How do you hold on to a surface where greasy side chains sit right beside charged ones? The site in this study mixed methionine, isoleucine and leucine with lysine, histidine and glutamate, spread over loops and helix. A partner had to cover the nonpolar atoms without stranding polar groups away from water.

The target was a glutaredoxin domain-containing protein from Bacillaceae: MKKNYGVTVFTMPHCPACINLKKWLIKENITFTEKDIIKDLKAQKEFEDLSLKYTPTIFIENGEETHKFIGAPIKELEKILLSESSSK

The binder was a nanobody of 118 residues, which started as: EVQLVESGGGLVQPGGSLRLSCAASDYISSLPVTGWYRQAPGKGREFVAAIFRSNSTDYADSVKGRFTISRDNSKNTVYLQMNSLRAEDTAVYYCAALKNWFDGRYYWGQGTQVTVSS

Folding the sequences together gives this model.
């Protein structure tokens, strides 16, 4: 059983946790949209409008579920993005 | 709260150079990022350059190789050295900064006009 998720990551340059999260996503061939709050002013405004305060902040969505994580909690991300047999 | 004041704008010929300054009310060495943005008439504000507390820098592709961002902690000032100026560089240039890494709030200066005209 496969799950198709949209992955969006709010980041900034030279942020170690952002760098590590992106490296992991790339290594696992997970497609994601990067929203750089320094270089992309539309992303910066969205970050403020959502009252977000930390980078990285990651959103994982599939139309039924939305998951939000702050930082780079790789083990929790694995459970959602890489599990094919269980949503538990 | 961070107060930022830009200076150094003006009229310059194509191919010329100009140095913008951004004086900060907080110690610039403690700010996670300070940068320059610009807004041309009829366009949205766009990223130009940033300098981080670590001294790492980033530039927009359109200015890479021509503009240099730098910081002088003793003068509490961030600079934008603009060389090989072109008409498309004409804009109001804004200094901006984050007060801390995780606040996400930007503080903006009032802007300084740069006009590149033959």
């Amino acid at each position: 059983m496969k799950k198709n998720y949209g992955v969006t990551v709010f980041t900034m340059p030279h942020c170690p946790a952002c760098i590590n999260l992106k490296k992991w996503l790339i290594k696992e061939n997970i497609t994601f949209t990067e929203k750089d709050i320094i270089k992309d002013l539309k992303a910066q405004k969205e970050f403020e409008d959502l009252s977000l305060k930390y980078t990285p902040t990651i959103f994982i969505e599939n139309g039924e579920e939305t998951h939000k994580f702050i930082g780079a909690p790789i083990k929790e991300l694995e459970k959602i993005l890489l599990s094919e047999s269980s949503s538990k | 709260e961070v107060q930022l004041v830009e200076s150094g704008g003006g009229l310059v010929q194509p191919g010329g150079s100009l140095r913008l300054s951004c004086a900060a009310s907080d110690y610039i060495s403690s700010l996670p990022v300070t940068g320059w943005y610009r807004q041309a008439p009829g366009k949205g504000r766009e990223f130009v350059a940033a300098i981080f507390r670590s001294n790492s820098t980033d530039y927009a592709d359109s200015v890479k190789g021509r503009f240099t961002i730098s910081r002088d902690n003793s003068k509490n000032t961030v600079y934008l050295q603009m060389n090989s100026l072109r008409a498309e560089d004409t804009a109001v240039y804004y200094c901006a900064a984050l007060k801390n890494w995780f606040d996400g709030r930007y503080y903006w200066g009032q802007g300084t006009q740069v006009t590149v005209s033959s």

The structures and the effects on binding all came from computation, so take them as plausible estimates that nobody measured. Numbering ran sequentially along each chain, without an antibody scheme. A script chose the mutations, all in the binder, and each step was compared with the working design, the best up to that point.

We began in CDR2 with p.Phe52Val. The original ring lay against the target's Pro13 and His14. The mutation was predicted to weaken binding, and the complex could no longer be modelled reliably. Proline and histidine rings both pair well with an aromatic face, which valine could not offer.

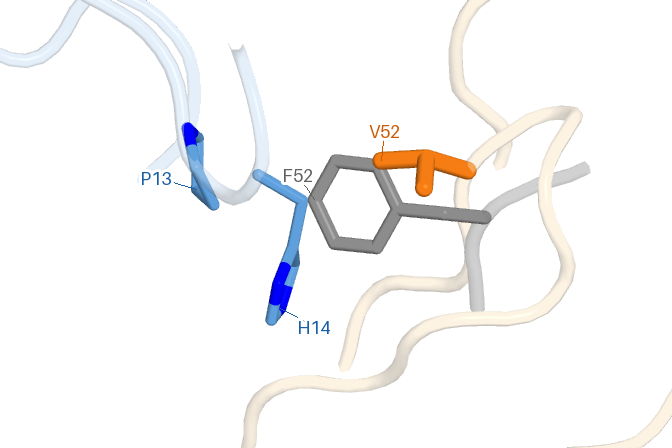
The p.Phe52Val mutation near the target's Pro13 and His14, with the old side chain gray, the new one orange and target residues blue. Dashes in these pictures mark polar contacts in a single prediction; a bond that most other predictions lack is treated as absent in the text.

The second step, p.Phe52Ala, replaced that same partner of Pro13 and His14 with a methyl group. This was computed to be unfavorable, again with no trustworthy placement of the binder. Alanine presumably left the target's two rings uncovered.

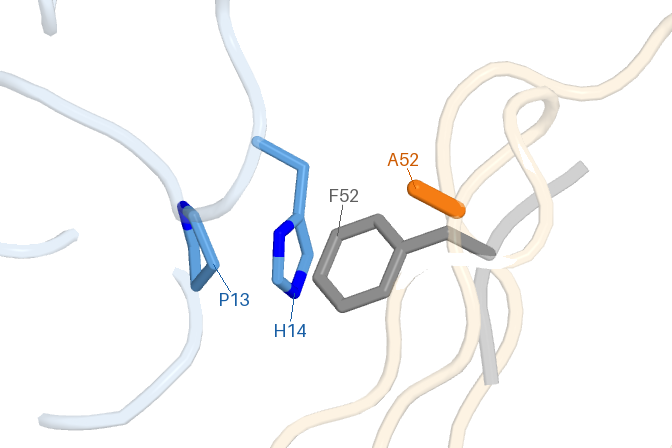
A close view of p.Phe52Ala with the target's Pro13 and His14.

In CDR3, p.Arg105Lys changed a residue that only grazed the target's Glu48. Predicted binding was essentially unchanged. Lysine kept both the positive charge and the glancing contact, so the particular shape of arginine seemed to matter little.

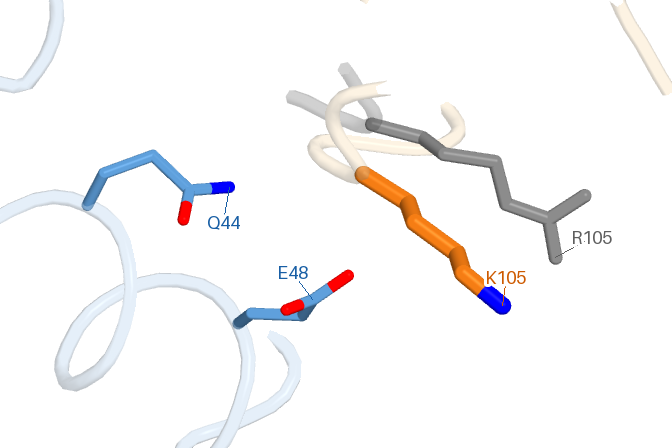
The p.Arg105Lys mutation beside the target's Gln44 and Glu48.

With p.Phe52Ile, a bulky aliphatic group took the place of the ring facing the target's Pro13 and His14. Binding was predicted to weaken, and the binder's position became uncertain. Since isoleucine is thoroughly hydrophobic, greasiness alone was apparently not enough here.

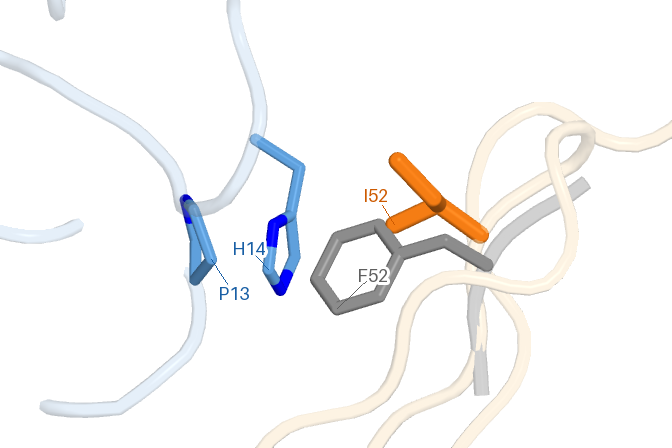
Position 52 in p.Phe52Ile, drawn with the target's Pro13 and His14.

The next step paired p.Asp58Tyr in CDR2 with p.Gly104Arg in CDR3. Asp58 hydrogen-bonded to the target's His14 and formed a salt bridge with its Lys39, while Gly104 brushed the target's Phe47 and Glu48. The pair was computed to be unfavorable and gave no dependable structure. Losing the carboxylate could explain that, but so could forcing a long side chain into a glycine's place.

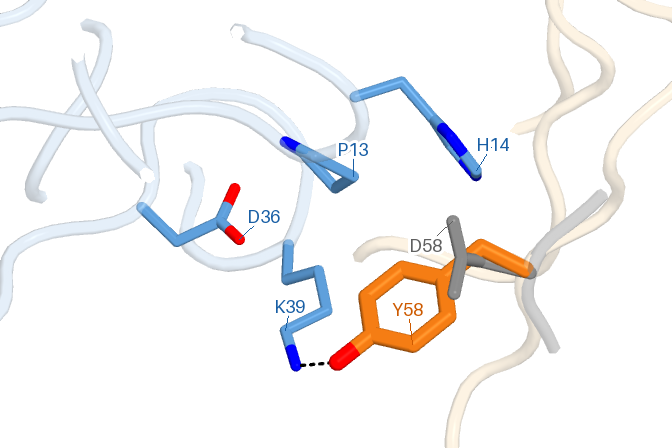
The p.Asp58Tyr mutation among the target's Pro13, His14, Asp36 and Lys39.

Then p.Asp103Glu lengthened an acidic CDR3 residue in marginal contact with the target's Lys53. The computed effect was neutral. Glutamate remained just as peripheral, so the extra reach evidently found no firm partner.

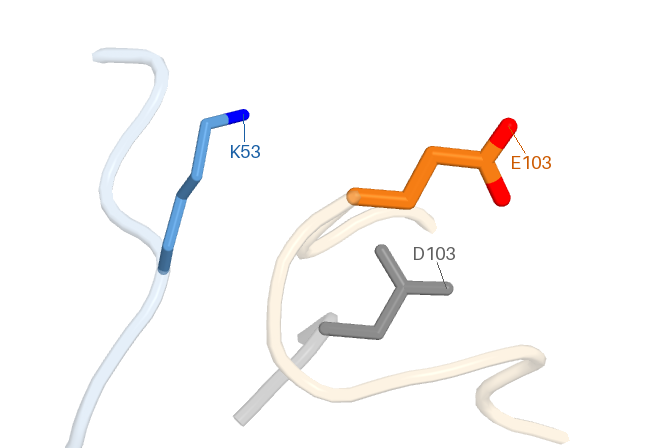
The p.Asp103Glu mutation next to the target's Lys53.

Two CDR2 neighbors changed together in p.Ser56Arg and p.Thr57Ile. Ser56 rested on the target's His14, and Thr57 touched it lightly. Predicted binding stayed about level. Each replacement kept its predecessor's contact, suggesting that this edge had room for larger side chains but little use for them.

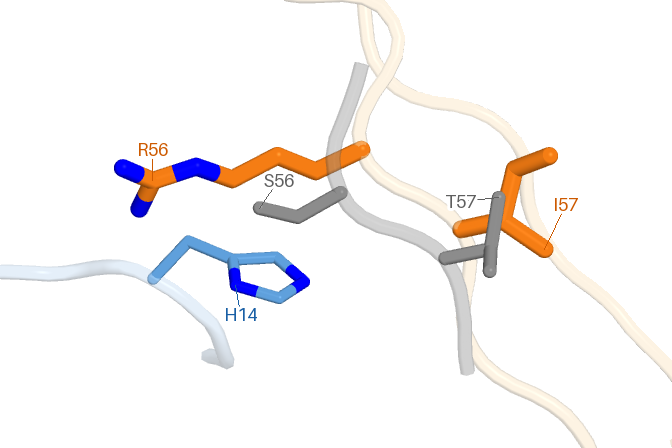
The p.Ser56Arg and p.Thr57Ile mutations around the target's His14.

Another step combined p.Ser56Val, at that same His14 contact, with p.Leu98Met in CDR3, where leucine just reached the target's Met12. The prediction showed no real difference. Valine still met His14, and methionine skimmed the target's Met12, Ile37 and Ile38, probably too loosely to count. The working design was still the starting sequence.

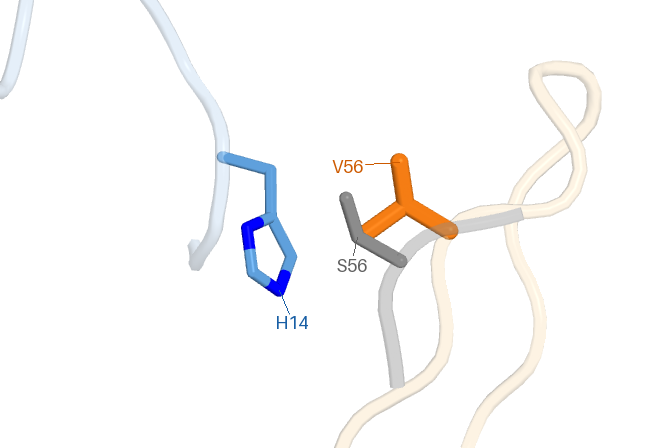
A close view of p.Ser56Val with the target's His14.

Next, p.Trp101Leu and p.Phe102Ile exchanged two CDR3 aromatics for aliphatic residues. Trp101 had leaned on the target's Met12, and Phe102 on its Tyr54. Together they were predicted to strengthen binding, and both entered the working design. Leu101 only grazed Met12 and the target's Lys53, while the backbone of Ile102 hydrogen-bonded to Lys53. Smaller side chains may have let the loop settle differently, although neither mutation could be credited separately.

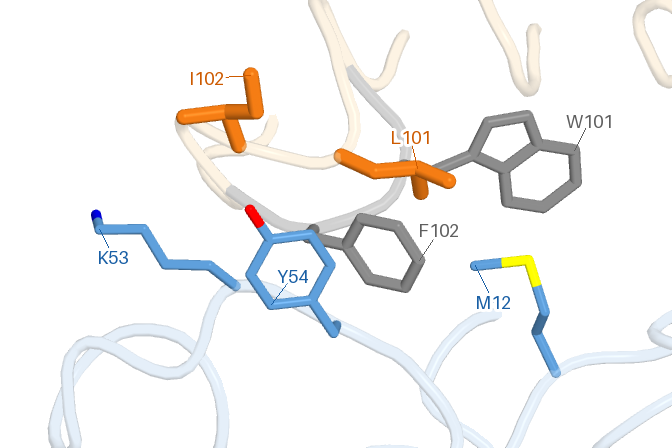
The p.Trp101Leu and p.Phe102Ile mutations with the target's Met12, Lys53 and Tyr54, the old binder overlaid on the new pose.

On that background came p.Asp58Ile with p.Ile102Tyr. Asp58 now touched the target's Pro13 as well as bonding to His14 and Lys39, and Ile102 had its backbone bond to Lys53. The combination was computed to be unfavorable, leaving the binding mode unresolved. Removing the acid again coincided with losing a reliable structure, but restoring an aromatic at 102 might also have contributed.

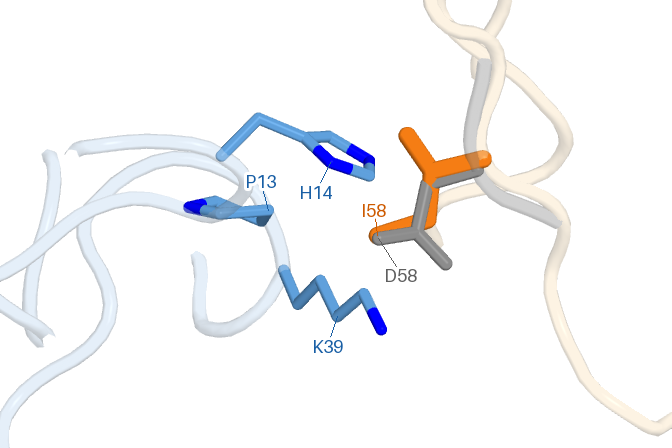
The p.Asp58Ile mutation near the target's Pro13, His14 and Lys39, with the variant overlaid on the earlier design's pose.

A single methyl group was added by p.Ser56Thr, where serine sat against the target's His14. Weaker binding was predicted. Threonine kept that contact and the binder's Leu101 closed onto the target's Met12, but a hydrogen bond from the binder's Thr57 backbone to His14 disappeared. That loss may have been the cost. Branching alone was a poor explanation, since valine had been tolerated in an earlier pair.

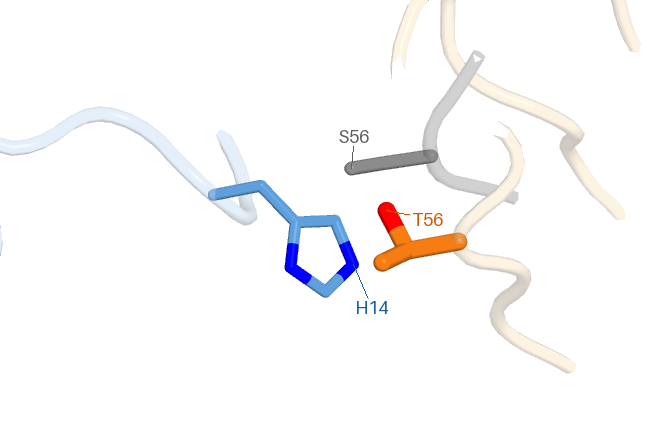
The p.Ser56Thr mutation beside the target's His14.

With p.Phe52Trp, the ring lying on the target's Pro13 and His14 was enlarged. The computed effect was unfavorable. Tryptophan kept both partners and reached the target's Met12 and Ile38. Elsewhere, the binder's Leu101 gained contact with Met12, and its Gly104 backbone bonded to the target's Gln44. However, the binder's Val33 and Phe47 lost their hold on Ile38, and its Thr57 lost the bond to His14. An aromatic thus preserved a defined complex, but this one seemed to crowd out its neighbors.

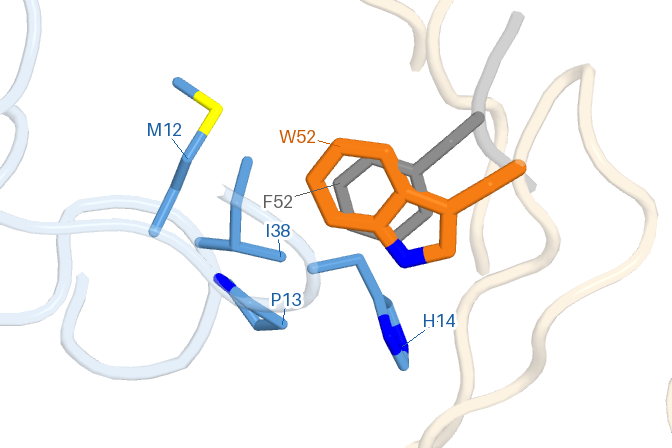
The p.Phe52Trp mutation amid the target's Met12, Pro13, His14 and Ile38.

In CDR3, p.Tyr106Phe removed a hydroxyl. Tyrosine hydrogen-bonded to the backbone of the target's Ile37, lay against its Ile38, Gln44 and Glu48, and bonded to Glu48 through its own backbone. The mutation was predicted to strengthen binding and was carried forward. Phenylalanine traded the Ile37 hydrogen bond for nonpolar contact with that residue and kept everything else. A buried hydroxyl must repay the cost of leaving water, and perhaps this one had not.

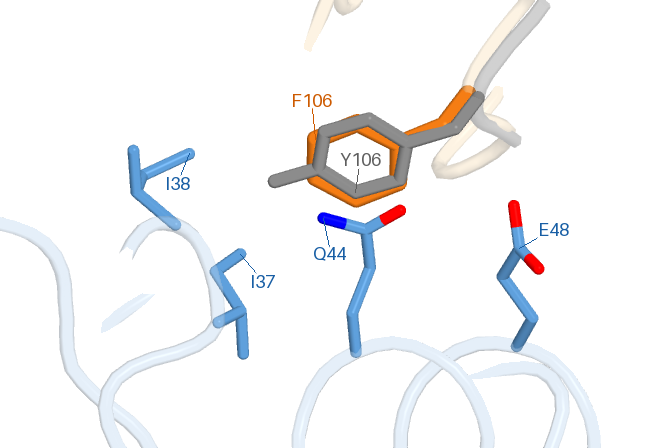
The p.Tyr106Phe mutation with the target's Ile37, Ile38, Gln44 and Glu48.

Over in CDR1, p.Ile28Val shortened a residue with no persistent target contact. It was computed to have no appreciable effect. Valine also stayed clear of the target, as one might expect of a conservative change outside the interface.

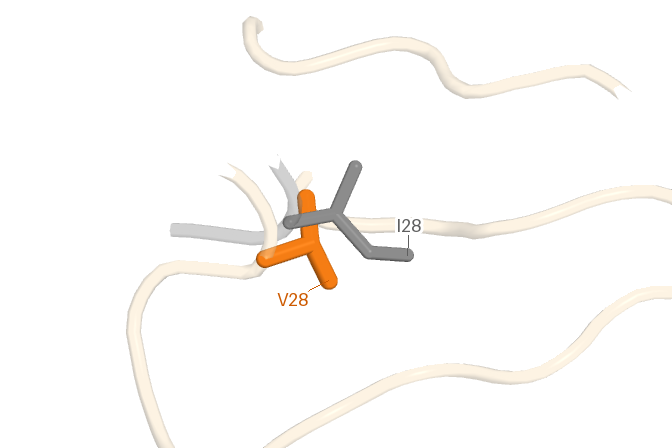
The p.Ile28Val mutation, with no target residue near enough to be drawn.

The following step joined p.Ser56Gly to p.Leu98Ile. Serine lay on the target's His14, and leucine had a faint contact with its Met12. This pair was predicted to weaken binding. Glycine hardly met His14, and the binder's Asp58 lost its close packing against that histidine, while Ile98 merely brushed the target's Met12 and Ile38. Thinner coverage of His14 was a plausible cause, though the two mutations were not tested apart.

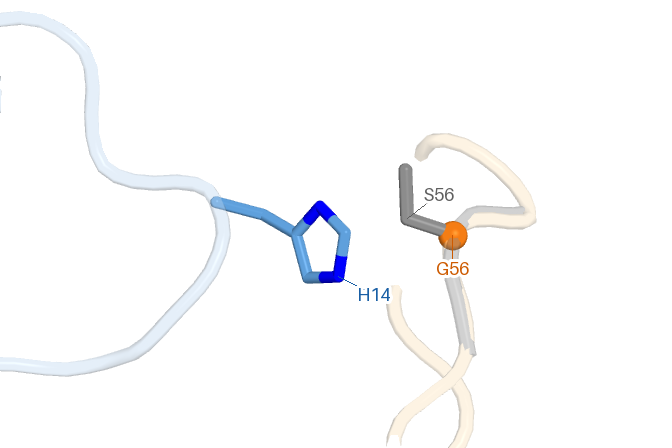
A close view of p.Ser56Gly with the target's His14.

Then p.Pro32Leu replaced a CDR1 proline that had no lasting contact with the target. It was computed to be favorable and joined the working design. Leu32 settled against the target's Met12, and the binder's Leu101 gained contacts with the target's Phe47 and Tyr54, although the binder's Phe52 lost one with Ile38. Leucine likely helped complete a hydrophobic cluster around the methionine, and release from proline's backbone constraint may have helped too.

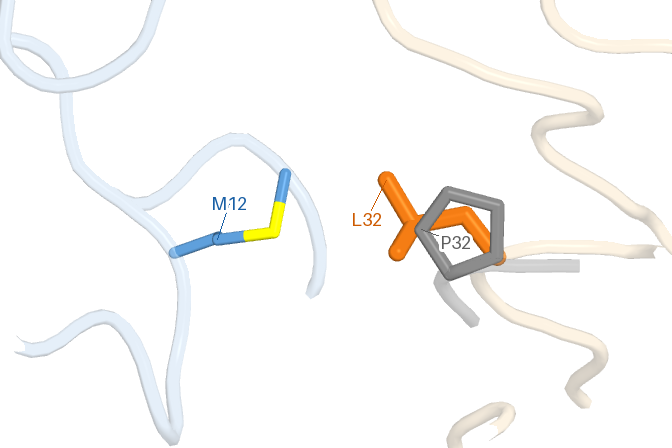
The p.Pro32Leu mutation next to the target's Met12.

With p.Gly104Glu, an acid was placed where glycine had skimmed the target's Phe47, Glu48 and Lys53. Binding was predicted to weaken. Glutamate found no steady partner, and hydrogen bonds were lost from the binder's Tyr37 to the target's Gln44 and from its Asp103 backbone to Lys53. Repulsion from Glu48 was possible, but because the arginine variant had also fared poorly, albeit in a pair, a need for glycine's small size or flexibility fitted both cases better.

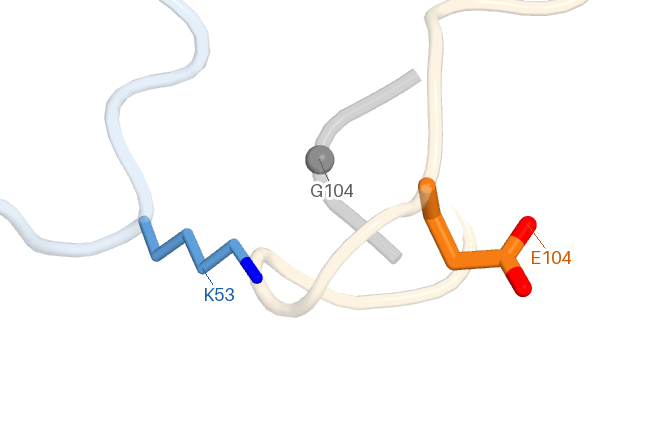
The p.Gly104Glu mutation near the target's Lys53.

The best design overall therefore carried p.Pro32Leu, p.Trp101Leu, p.Phe102Ile and p.Tyr106Phe. It was predicted to bind far better than the start, with a confidently modelled interface.

Its sequence was: EVQLVESGGGLVQPGGSLRLSCAASDYISSLLVTGWYRQAPGKGREFVAAIFRSNSTDYADSVKGRFTISRDNSKNTVYLQMNSLRAEDTAVYYCAALKNLIDGRFYWGQGTQVTVSS

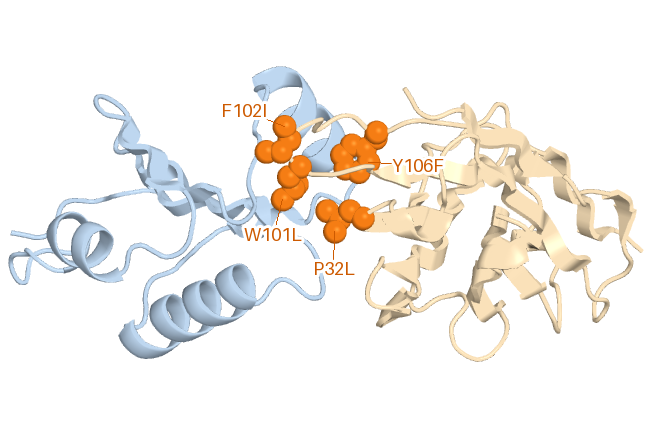
The whole final complex, with the target pale blue, the binder pale orange and the side chains that differ from the start as orange spheres.

So what did this target want? The predictions favored well-fitted nonpolar side chains over its hydrophobic patches. The binder's Leu32 and Leu101 shared the target's Met12, with Leu101 extending to the target's Phe47 and Tyr54. The binder's Phe106 covered Ile37, Ile38, Gln44 and Glu48, doing better without a hydroxyl. In CDR1, Val33 met the target's Ile38, and the framework did much of the rest: the binder's Phe47 lay on Ile38 and Lys39, and its Tyr37, Arg45 and Trp108 surrounded Leu41. Those five positions were never varied, so their importance rested on modelled contacts alone.

At the target's Pro13 and His14, the predictions favored phenylalanine at binder position 52, flanked by Ser56 and by Asp58, whose acid suited His14 and Lys39. Further hydrogen bonds came from the binder's Tyr37 to the target's Gln44 and Ile38 backbone, and from the CDR3 backbone to Lys53 and Glu48. The modest changes tried at 28, 103 and 105 made little difference.

The predictions argued against an aliphatic or oversized residue at 52, threonine at 56 and glutamate at 104. More tentatively, since the evidence came from paired mutations, they discouraged removing the acid at 58, putting glycine at 56 or returning to bulky aromatics at 101 and 102.